User: Here are a target, a DUF3299 domain-containing protein from Bacteroidota, and a 92-residue minibinder.

Target: MVGFSQTDGWVAFAKTKFDAKYNEKAGEYFLFPTFSADLKALVGKQIELEGYYLPIDVDGNAYIILSKFPYSQCFFCGGAGPESIAEVYFKTKTPAFEADEFIRIKGKLKLNDSDLEHGNFIVEEAVLVK

Starting binder: GITMIELIKAYFISFPIMLRLFVMELEQYVKAGDPAMAAHVVISFINHLGKKHGVEHELDKELLDQFLDYMEDKLDKDSYEKLKKAIYEWLQ

Predicted complex (target, then binder):
């Protein structure tokens, strides 16, 4: 029997390097992603992520924040890097989740290195996987 | 090379949710009567970022003053003053 890896999408994200780069317009350094060729090849294709729902209020719950690690060990607590966080937009109405609920989703990969209002790793048209 | 304070700023500018949660955590510790724990949270955060990005740094008064200057308008005034005091006590 062959099972799927629980972290296949996260493994692909983990190749991303983050460097602080100076933005002349803002007069400040920003953390800028360099996405791997393997990850770029997945843009627009289905990927799967298995992770923890983080109970963070975001823009009228238009999306959720999915984390490779539980809240106490996540990126926002300084425990992991930005490659461990994804914004997930569901195909239908966003389901209700409990804090740190472990879920599996699949959806269309989008990468963002230019819009400061959104995260670097985005999964669109997402559905829950049983 | 990037300085430690520039790296810290880059994280908070790039991830505003991180700054919001960080401020809430510090204020919660201070208001619970544990500003020493808030100081430890700061020290751990700075060390973690430096280690992750290979940025050599000294946790000295200069760096911590730069950090406190950045945070002064992010924290409520009482929490800021208590955190500042706790950080200077940590330095001793």
């Amino acid at each position: 029997m062959v099972g799927f890896s629980q972290t296949d999408g996260w493994v692909a994200f983990a190749k991303t390097k983050f460097d602080a780069k100076y933005n002349e317009k803002a007069g400040e350094y920003f953390l800028f992603p360099t996405f791997s060729a393997d990850l770029k090849a997945l843009v627009g294709k289905q990927i799967e992520l298995e992770g923890y729902y983080l109970p963070i209020d975001v823009d009228g719950n238009a999306y959720i924040i999915l984390s490779k690690f539980p809240y106490s060990q996540c990126f926002f607590c300084g425990g992991a890097g930005p490659e461990s966080i994804a914004e997930v937009y569901f195909k239908t109405k966003t389901p209700a989740f409990e804090a740190d609920e472990f879920i599996r989703i699949k959806g269309k990969l989008k990468l963002n290195d230019s819009d400061l209002e959104h995260g670097n790793f985005i999964v669109e048209e997402a559905v829950l996987v049983k | 090379g990037i300085t430690m304070i520039e790296l810290i700023k880059a994280y908070f500018i790039s991830f505003p949710i991180m700054l919001r949660l960080f401020v809430m955590e510090l204020e919660q510790y201070v208001k619970a009567g544990d500003p020493a724990m808030a100081a430890h949270v700061v020290i751990s955060f700075i060390n973690h970022l430096g280690k992750k990005h290979g940025v050599e740094h000294e946790l000295d008064k200069e760096l911590l003053d730069q950090f406190l200057d950045y945070m002064e308008d992010k924290l409520d005034k009482d929490s800021y003053e208590k955190l500042k005091k706790a950080i200077y006590e940590w330095l001793q």

Where do they meet?

Expert: The binder's first helix lies along a target strand bearing Glu28, Tyr29, Phe30 and Leu31. Its second helix meets the target's Ile56, Asp57, Phe75 and Phe76, and its third reaches the loop at Gly78. All structures here are predicted, and every binding verdict is computed from them rather than measured.

User: Take E6W, K9L and L21F together. Binder Glu6 rests on target Tyr29, Lys9 grazes Glu28, and Leu21 lies against Ile56 and Phe76. Is this mutant an improvement over the starting baseline?

Expert: No, it is a predicted step backward. Trp6 keeps target Tyr29, Leu9 has no lasting contact, and Phe21 adds Tyr71. These contacts don't explain the decline, and no single replacement can be blamed.

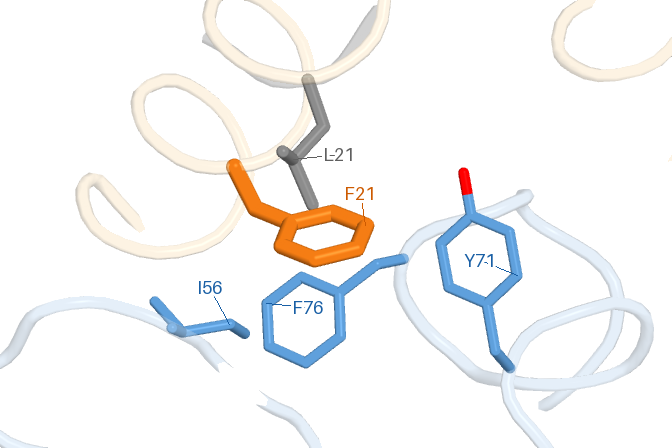
L21F beside target Ile56, Tyr71 and Phe76, with the old side chain gray, the new one orange and target residues blue. Only one of the repeated predictions is pictured each time, with dashes for its possible hydrogen bonds; the text follows the consensus of the predictions, so the two can differ.

User: Binder Lys51, in the third helix, has no regular partner on the target. Does K51E make this a weaker binder?

Expert: Not weaker, just equivalent in the prediction. Glu51 also stays clear of the target, which probably explains why reversing the charge matters so little.

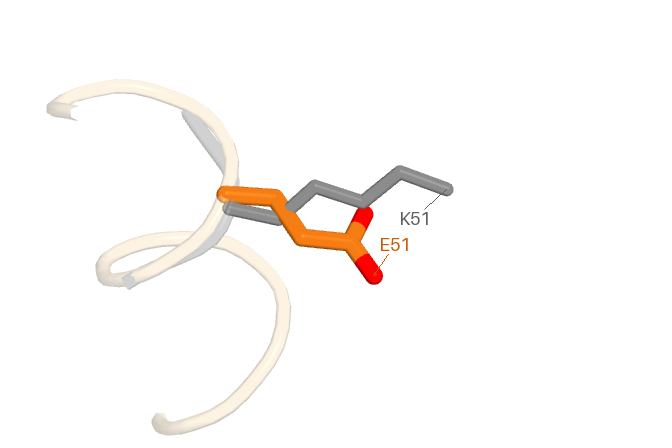
K51E, with no target residue close enough to draw.

User: Binder Lys9 skims target Glu28, Ala10 touches Tyr29 and Phe30, and His48 sits against Gly78, hydrogen-bonding to its backbone. Do K9R, A10I and H48T strengthen or weaken the complex?

Expert: They are predicted to do neither. Arg9 forms a salt bridge with target Glu28, Ile10 trades Phe30 for Leu31, and Thr48 keeps Gly78 without the hydrogen bond. Binder Ile2 and Glu6 lose Tyr29, so gains and losses may cancel.

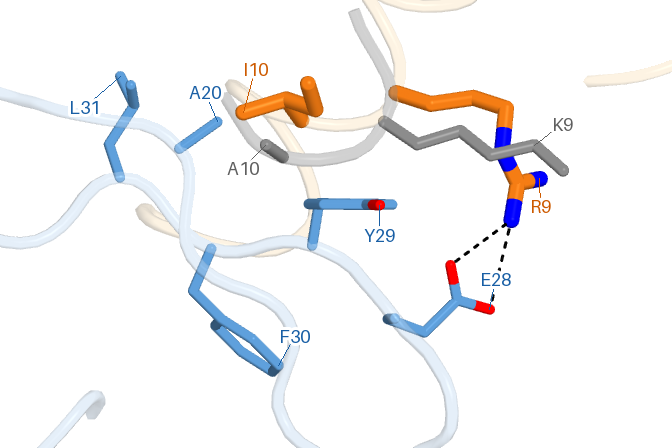
A10I and K9R with target Ala20, Glu28, Tyr29, Phe30 and Leu31.

User: A10V and H48Q revisit those positions, alongside I13R, where binder Ile13 leans on target Glu28 and Phe30. Does this mutant retain less affinity than the baseline?

Expert: No, its expected affinity is about the same. Val10 adds target Leu31, and Arg13 pairs with Glu28 and hydrogen-bonds to Tyr29's backbone. However, Gln48 only brushes the loop, and binder Ile2 and Glu6 again leave Tyr29, perhaps offsetting the new bonds.

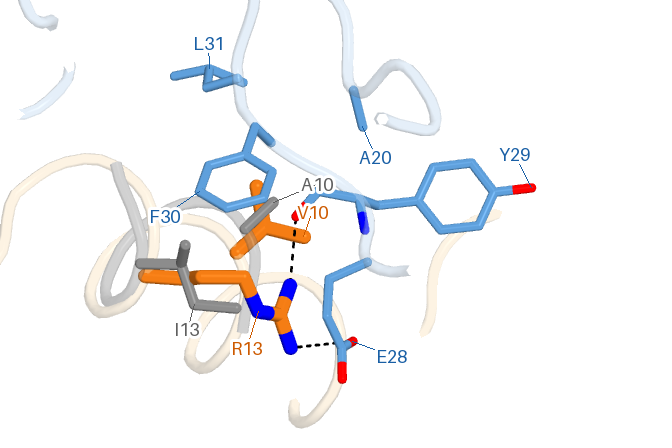
A10V and I13R with target Ala20, Glu28, Tyr29, Phe30 and Leu31.

User: What about H48Q with K52M? Binder His48 bonds to target Gly78, while Lys52 just reaches Gly81, Pro82 and Glu83. Is that an improvement?

Expert: No, it is modelled as on par. Gln48 touches target Gly78 without hydrogen-bonding, and Met52 settles against Ala80. The histidine's bond appears dispensable in this arrangement.

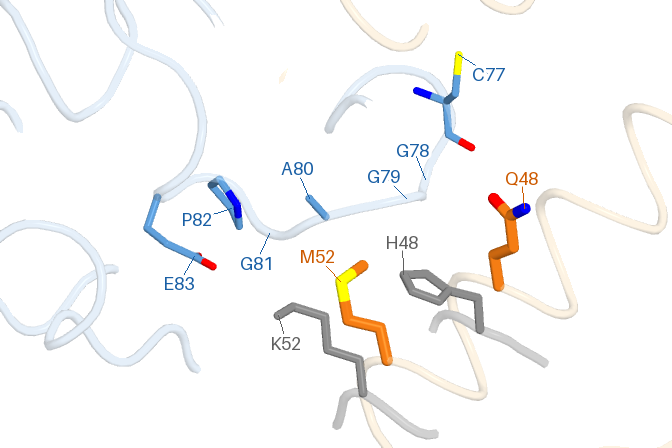
H48Q and K52M beside the target stretch from Cys77 to Glu83.

User: Binder Ile2, in the opening loop, contacts target Tyr29. Can you tell me whether I2V weakens binding?

Expert: Predicted binding is equivalent. Val2 keeps target Tyr29 and adds Ala20, so a smaller branched side chain seems sufficient. Elsewhere, binder Lys52 gains a salt bridge to Glu83, while Arg20 and His48 lose their hydrogen bonds.

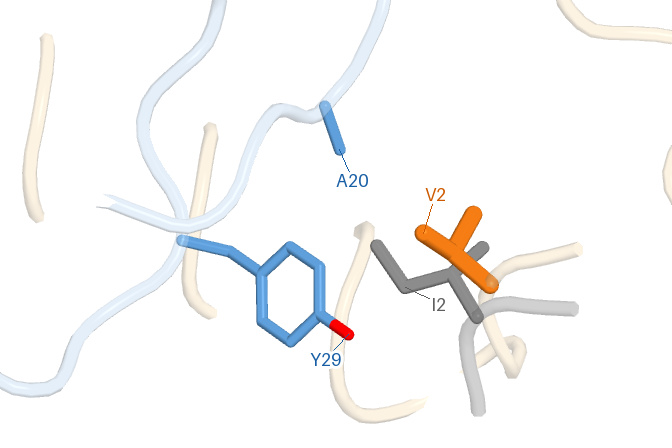
I2V with target Ala20 and Tyr29.

User: Binder Ile17, in the second helix, nestles against target Ile56 and Phe76. Does I17A strengthen or weaken the complex?

Expert: It strengthens the modelled complex, and this mutant becomes the baseline. Ala17 keeps only target Phe76, but binder Glu25 now reaches Cys77, Phe45 reaches Gly78, and His48 shifts its packing to Ala80. Removing bulk may let these helices settle better around that part of the target.

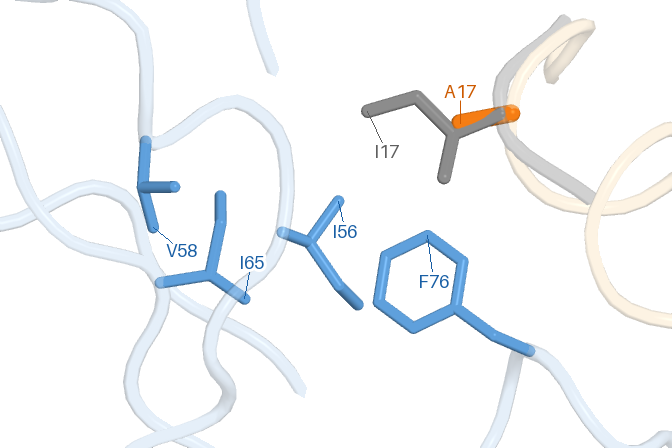
I17A with target Ile56, Val58, Ile65 and Phe76.

User: Binder Leu7 hardly meets target Ala20, while Tyr11 covers Leu31, Phe75 and Pro82. With L7F and Y11Q, is less affinity retained?

Expert: Yes, less is predicted. Phe7 reaches target Leu31, and Gln11 keeps only that same residue. Binder Ala17 and Glu25 lose Phe76 and Cys77. A polar amide may suit this hydrophobic patch poorly, or the added ring may disturb the fit.

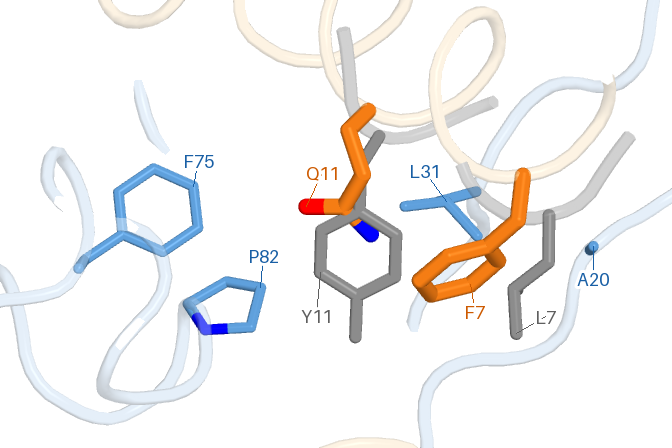
Y11Q and L7F with target Ala20, Leu31, Phe75 and Pro82.

User: Consider A10V, F15Y and M18I. Binder Ala10 touches target Tyr29 and Phe30, Phe15 meets Leu31, Phe75 and Pro82, and Met18 lies over Phe75 and Phe76. Do they improve on the baseline?

Expert: No, the prediction puts them level with it, although the binder repositions. Val10 adds target Leu31, Tyr15 swaps Phe75 for Phe18 and hydrogen-bonds to Asn120, and Ile18 contacts Phe76, Gly81, Pro82 and Ile85. Lost contacts with Phe75 and Tyr29 may balance the gains.

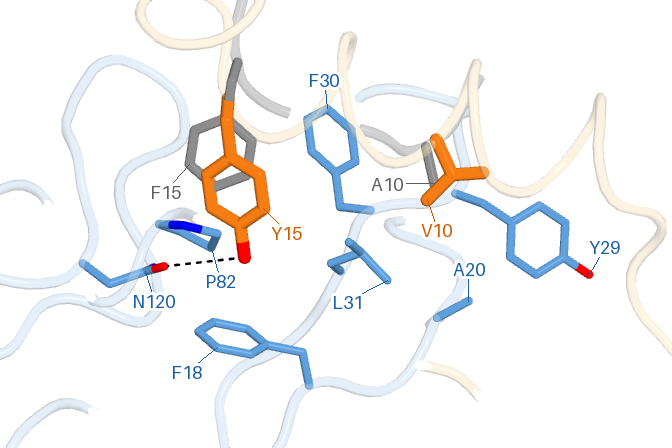
F15Y and A10V with target Phe18, Ala20, Tyr29, Phe30, Leu31, Pro82 and Asn120.

User: Y11V alone removes the binder's ring from target Leu31, Phe75 and Pro82. Does that make a weaker binder?

Expert: Not weaker, just comparable, as computed. Val11 keeps only target Leu31, and the binder moves, bringing its Phe15 to Phe18 and its Met18 to Gly81. The ring is apparently replaceable, so the earlier decline more likely reflects glutamine's polarity or L7F.

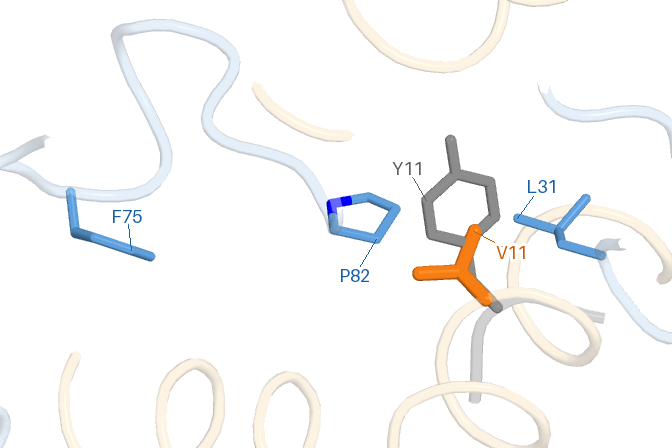
Y11V with target Leu31, Phe75 and Pro82.

User: Back at binder Ile2, against target Tyr29, does I2M strengthen or weaken the complex?

Expert: It is predicted to weaken it greatly. Met2 touches target Ala20 and Tyr29, just as valine does, so local contacts don't explain the drop. Farther away, binder Glu25, His48 and His53 lose Cys77, Ala80 and Phe18, respectively. A branched side chain here might help hold the binder's orientation.

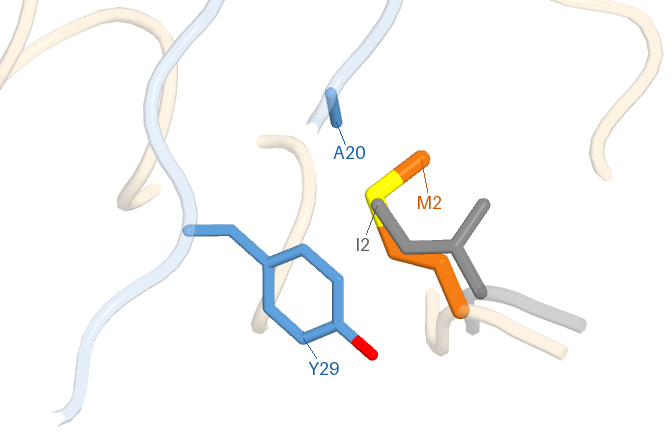
I2M with target Ala20 and Tyr29.

User: Now M18D, K31R and K52R. Binder Met18 covers target Phe75 and Phe76, Lys31 has no consistent contact, and Lys52 forms a salt bridge with Glu83. Does this mutant retain less affinity?

Expert: No, it is expected to hold more, and all three replacements enter the baseline. Asp18 touches only target Phe76, Arg31 stays off the interface, and Arg52 preserves the salt bridge. The binder reseats: its Tyr11 and Phe15 leave Phe75, Phe15 gains Phe18, and Leu21 gains Leu54 and a backbone hydrogen bond to Tyr71. That new seating may be the benefit, though no replacement can be credited alone.

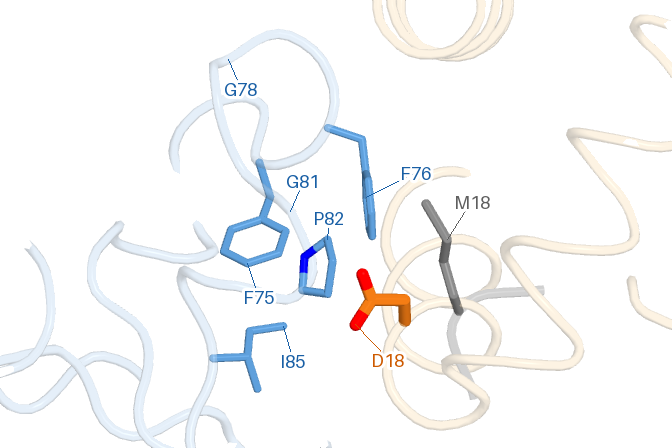
M18D with target Phe75, Phe76, Gly78, Gly81, Pro82 and Ile85.

User: Binder Ile2 still rests on target Tyr29. Is I2V an improvement on this baseline?

Expert: No, it is again predicted to be on par. Val2 preserves the contact with target Tyr29, suggesting that isoleucine's extra carbon contributes little.

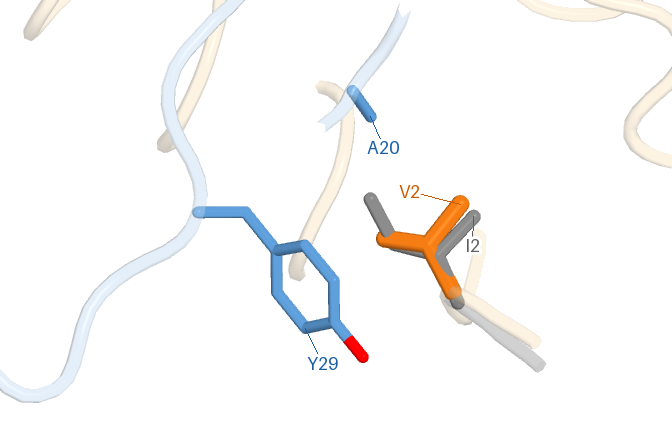
I2V beside target Ala20 and Tyr29.

User: Binder Ala17 now only grazes target Ile56, and His48 only skims Cys77 and Gly78. Do A17I and H48N make a weaker binder?

Expert: Not weaker but stronger in the prediction, and both join the baseline. Ile17 meets target Ile65, a different partner from its original ones, and Asn48's amide hydrogen-bonds to Cys77's backbone. Either could be responsible. The reseated binder may have room for isoleucine where the earlier arrangement favored alanine.

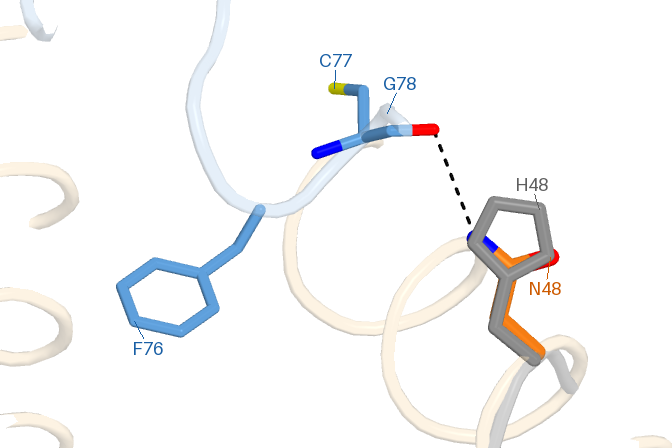
H48N with target Phe76, Cys77 and Gly78.

User: Binder Asp18 touches target Phe76, while Arg20 lies along Ile56 and hydrogen-bonds to Asp57's backbone. Do D18M and R20K strengthen or weaken the complex?

Expert: They weaken the predicted complex. Met18 regains target Phe75, but Lys20 loses Ile56 and the hydrogen bond, only brushing Asp57. Lysine may lack the reach of arginine's guanidinium group, or methionine may suit this seating poorly; the pair cannot separate these explanations.

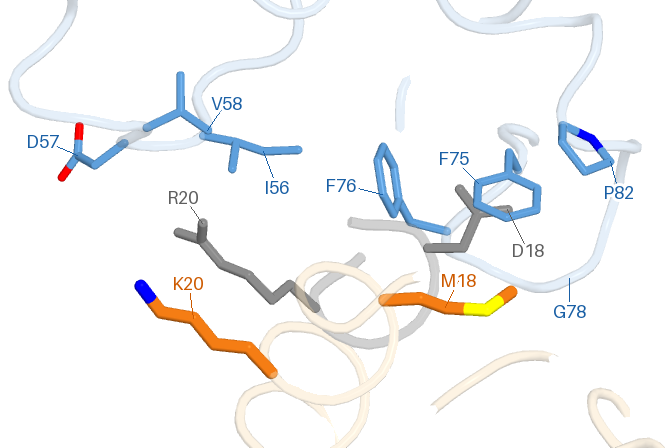
D18M and R20K with target Ile56, Asp57, Val58, Phe75, Phe76, Gly78 and Pro82.

User: Binder Tyr11 sits against target Leu31 and Pro82. Does the Y11F mutant retain less affinity?

Expert: No, computed affinity stays about the same. Phe11 keeps both partners, and binder Ile17 adds target Ile85. The hydroxyl seems unnecessary.

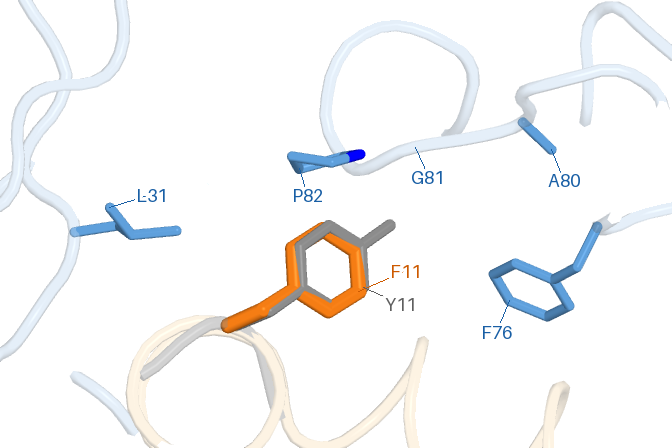
Y11F with target Leu31, Phe76, Ala80, Gly81 and Pro82.

User: Which design comes out best overall?

Expert: The one carrying M18D, K31R, H48N and K52R, with position 17 back to isoleucine. It is predicted to bind far better than the start, with a confidently modelled interface.

Final binder: GITMIELIKAYFISFPIDLRLFVMELEQYVRAGDPAMAAHVVISFINNLGKRHGVEHELDKELLDQFLDYMEDKLDKDSYEKLKKAIYEWLQ

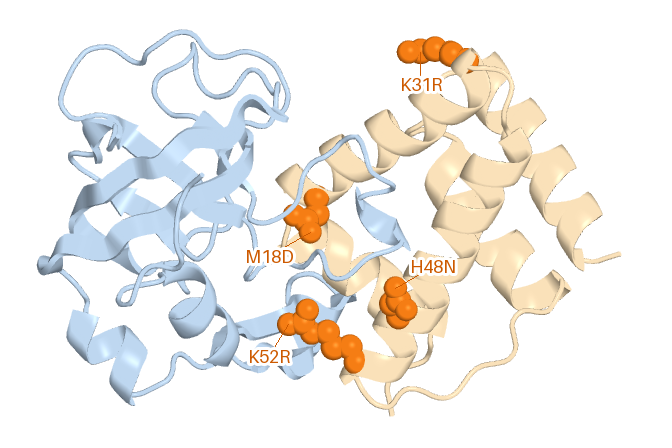
The final complex, with the target pale blue, the binder pale orange and side chains differing from the start as orange spheres.

User: What does this target want from a binder?

Expert: The predictions favor mostly hydrophobic coverage edged with polar bonds. Along the target's Glu28 to Leu31 strand, they favor branched isoleucine or valine at binder position 2, a hydrophobic residue at 11 and an aromatic ring at 15. Ala10 and Ile13 add packing, and Ser14 bonds to the strand's backbone.

In the binder's second helix, Leu21 covers target Leu54, Ile56, Tyr71 and Phe76, while Glu25 hydrogen-bonds to the backbone of Phe75 and Phe76. The favored combination also has binder Asp18 beside Phe76 and Arg20 bonded to Asp57, with the best size at 17 apparently depending on the seating. In the third helix, it has Asn48 bonded to target Cys77 and a positive charge at 52 facing Glu83.

The predictions argue most strongly against methionine at binder position 2. They also disfavor L7F with Y11Q, D18M with R20K, and E6W with K9L and L21F, though only as combinations. Mutants that add a salt bridge to target Glu28 show no net predicted gain, so a new contact is best judged alongside what the rest of the interface gives up.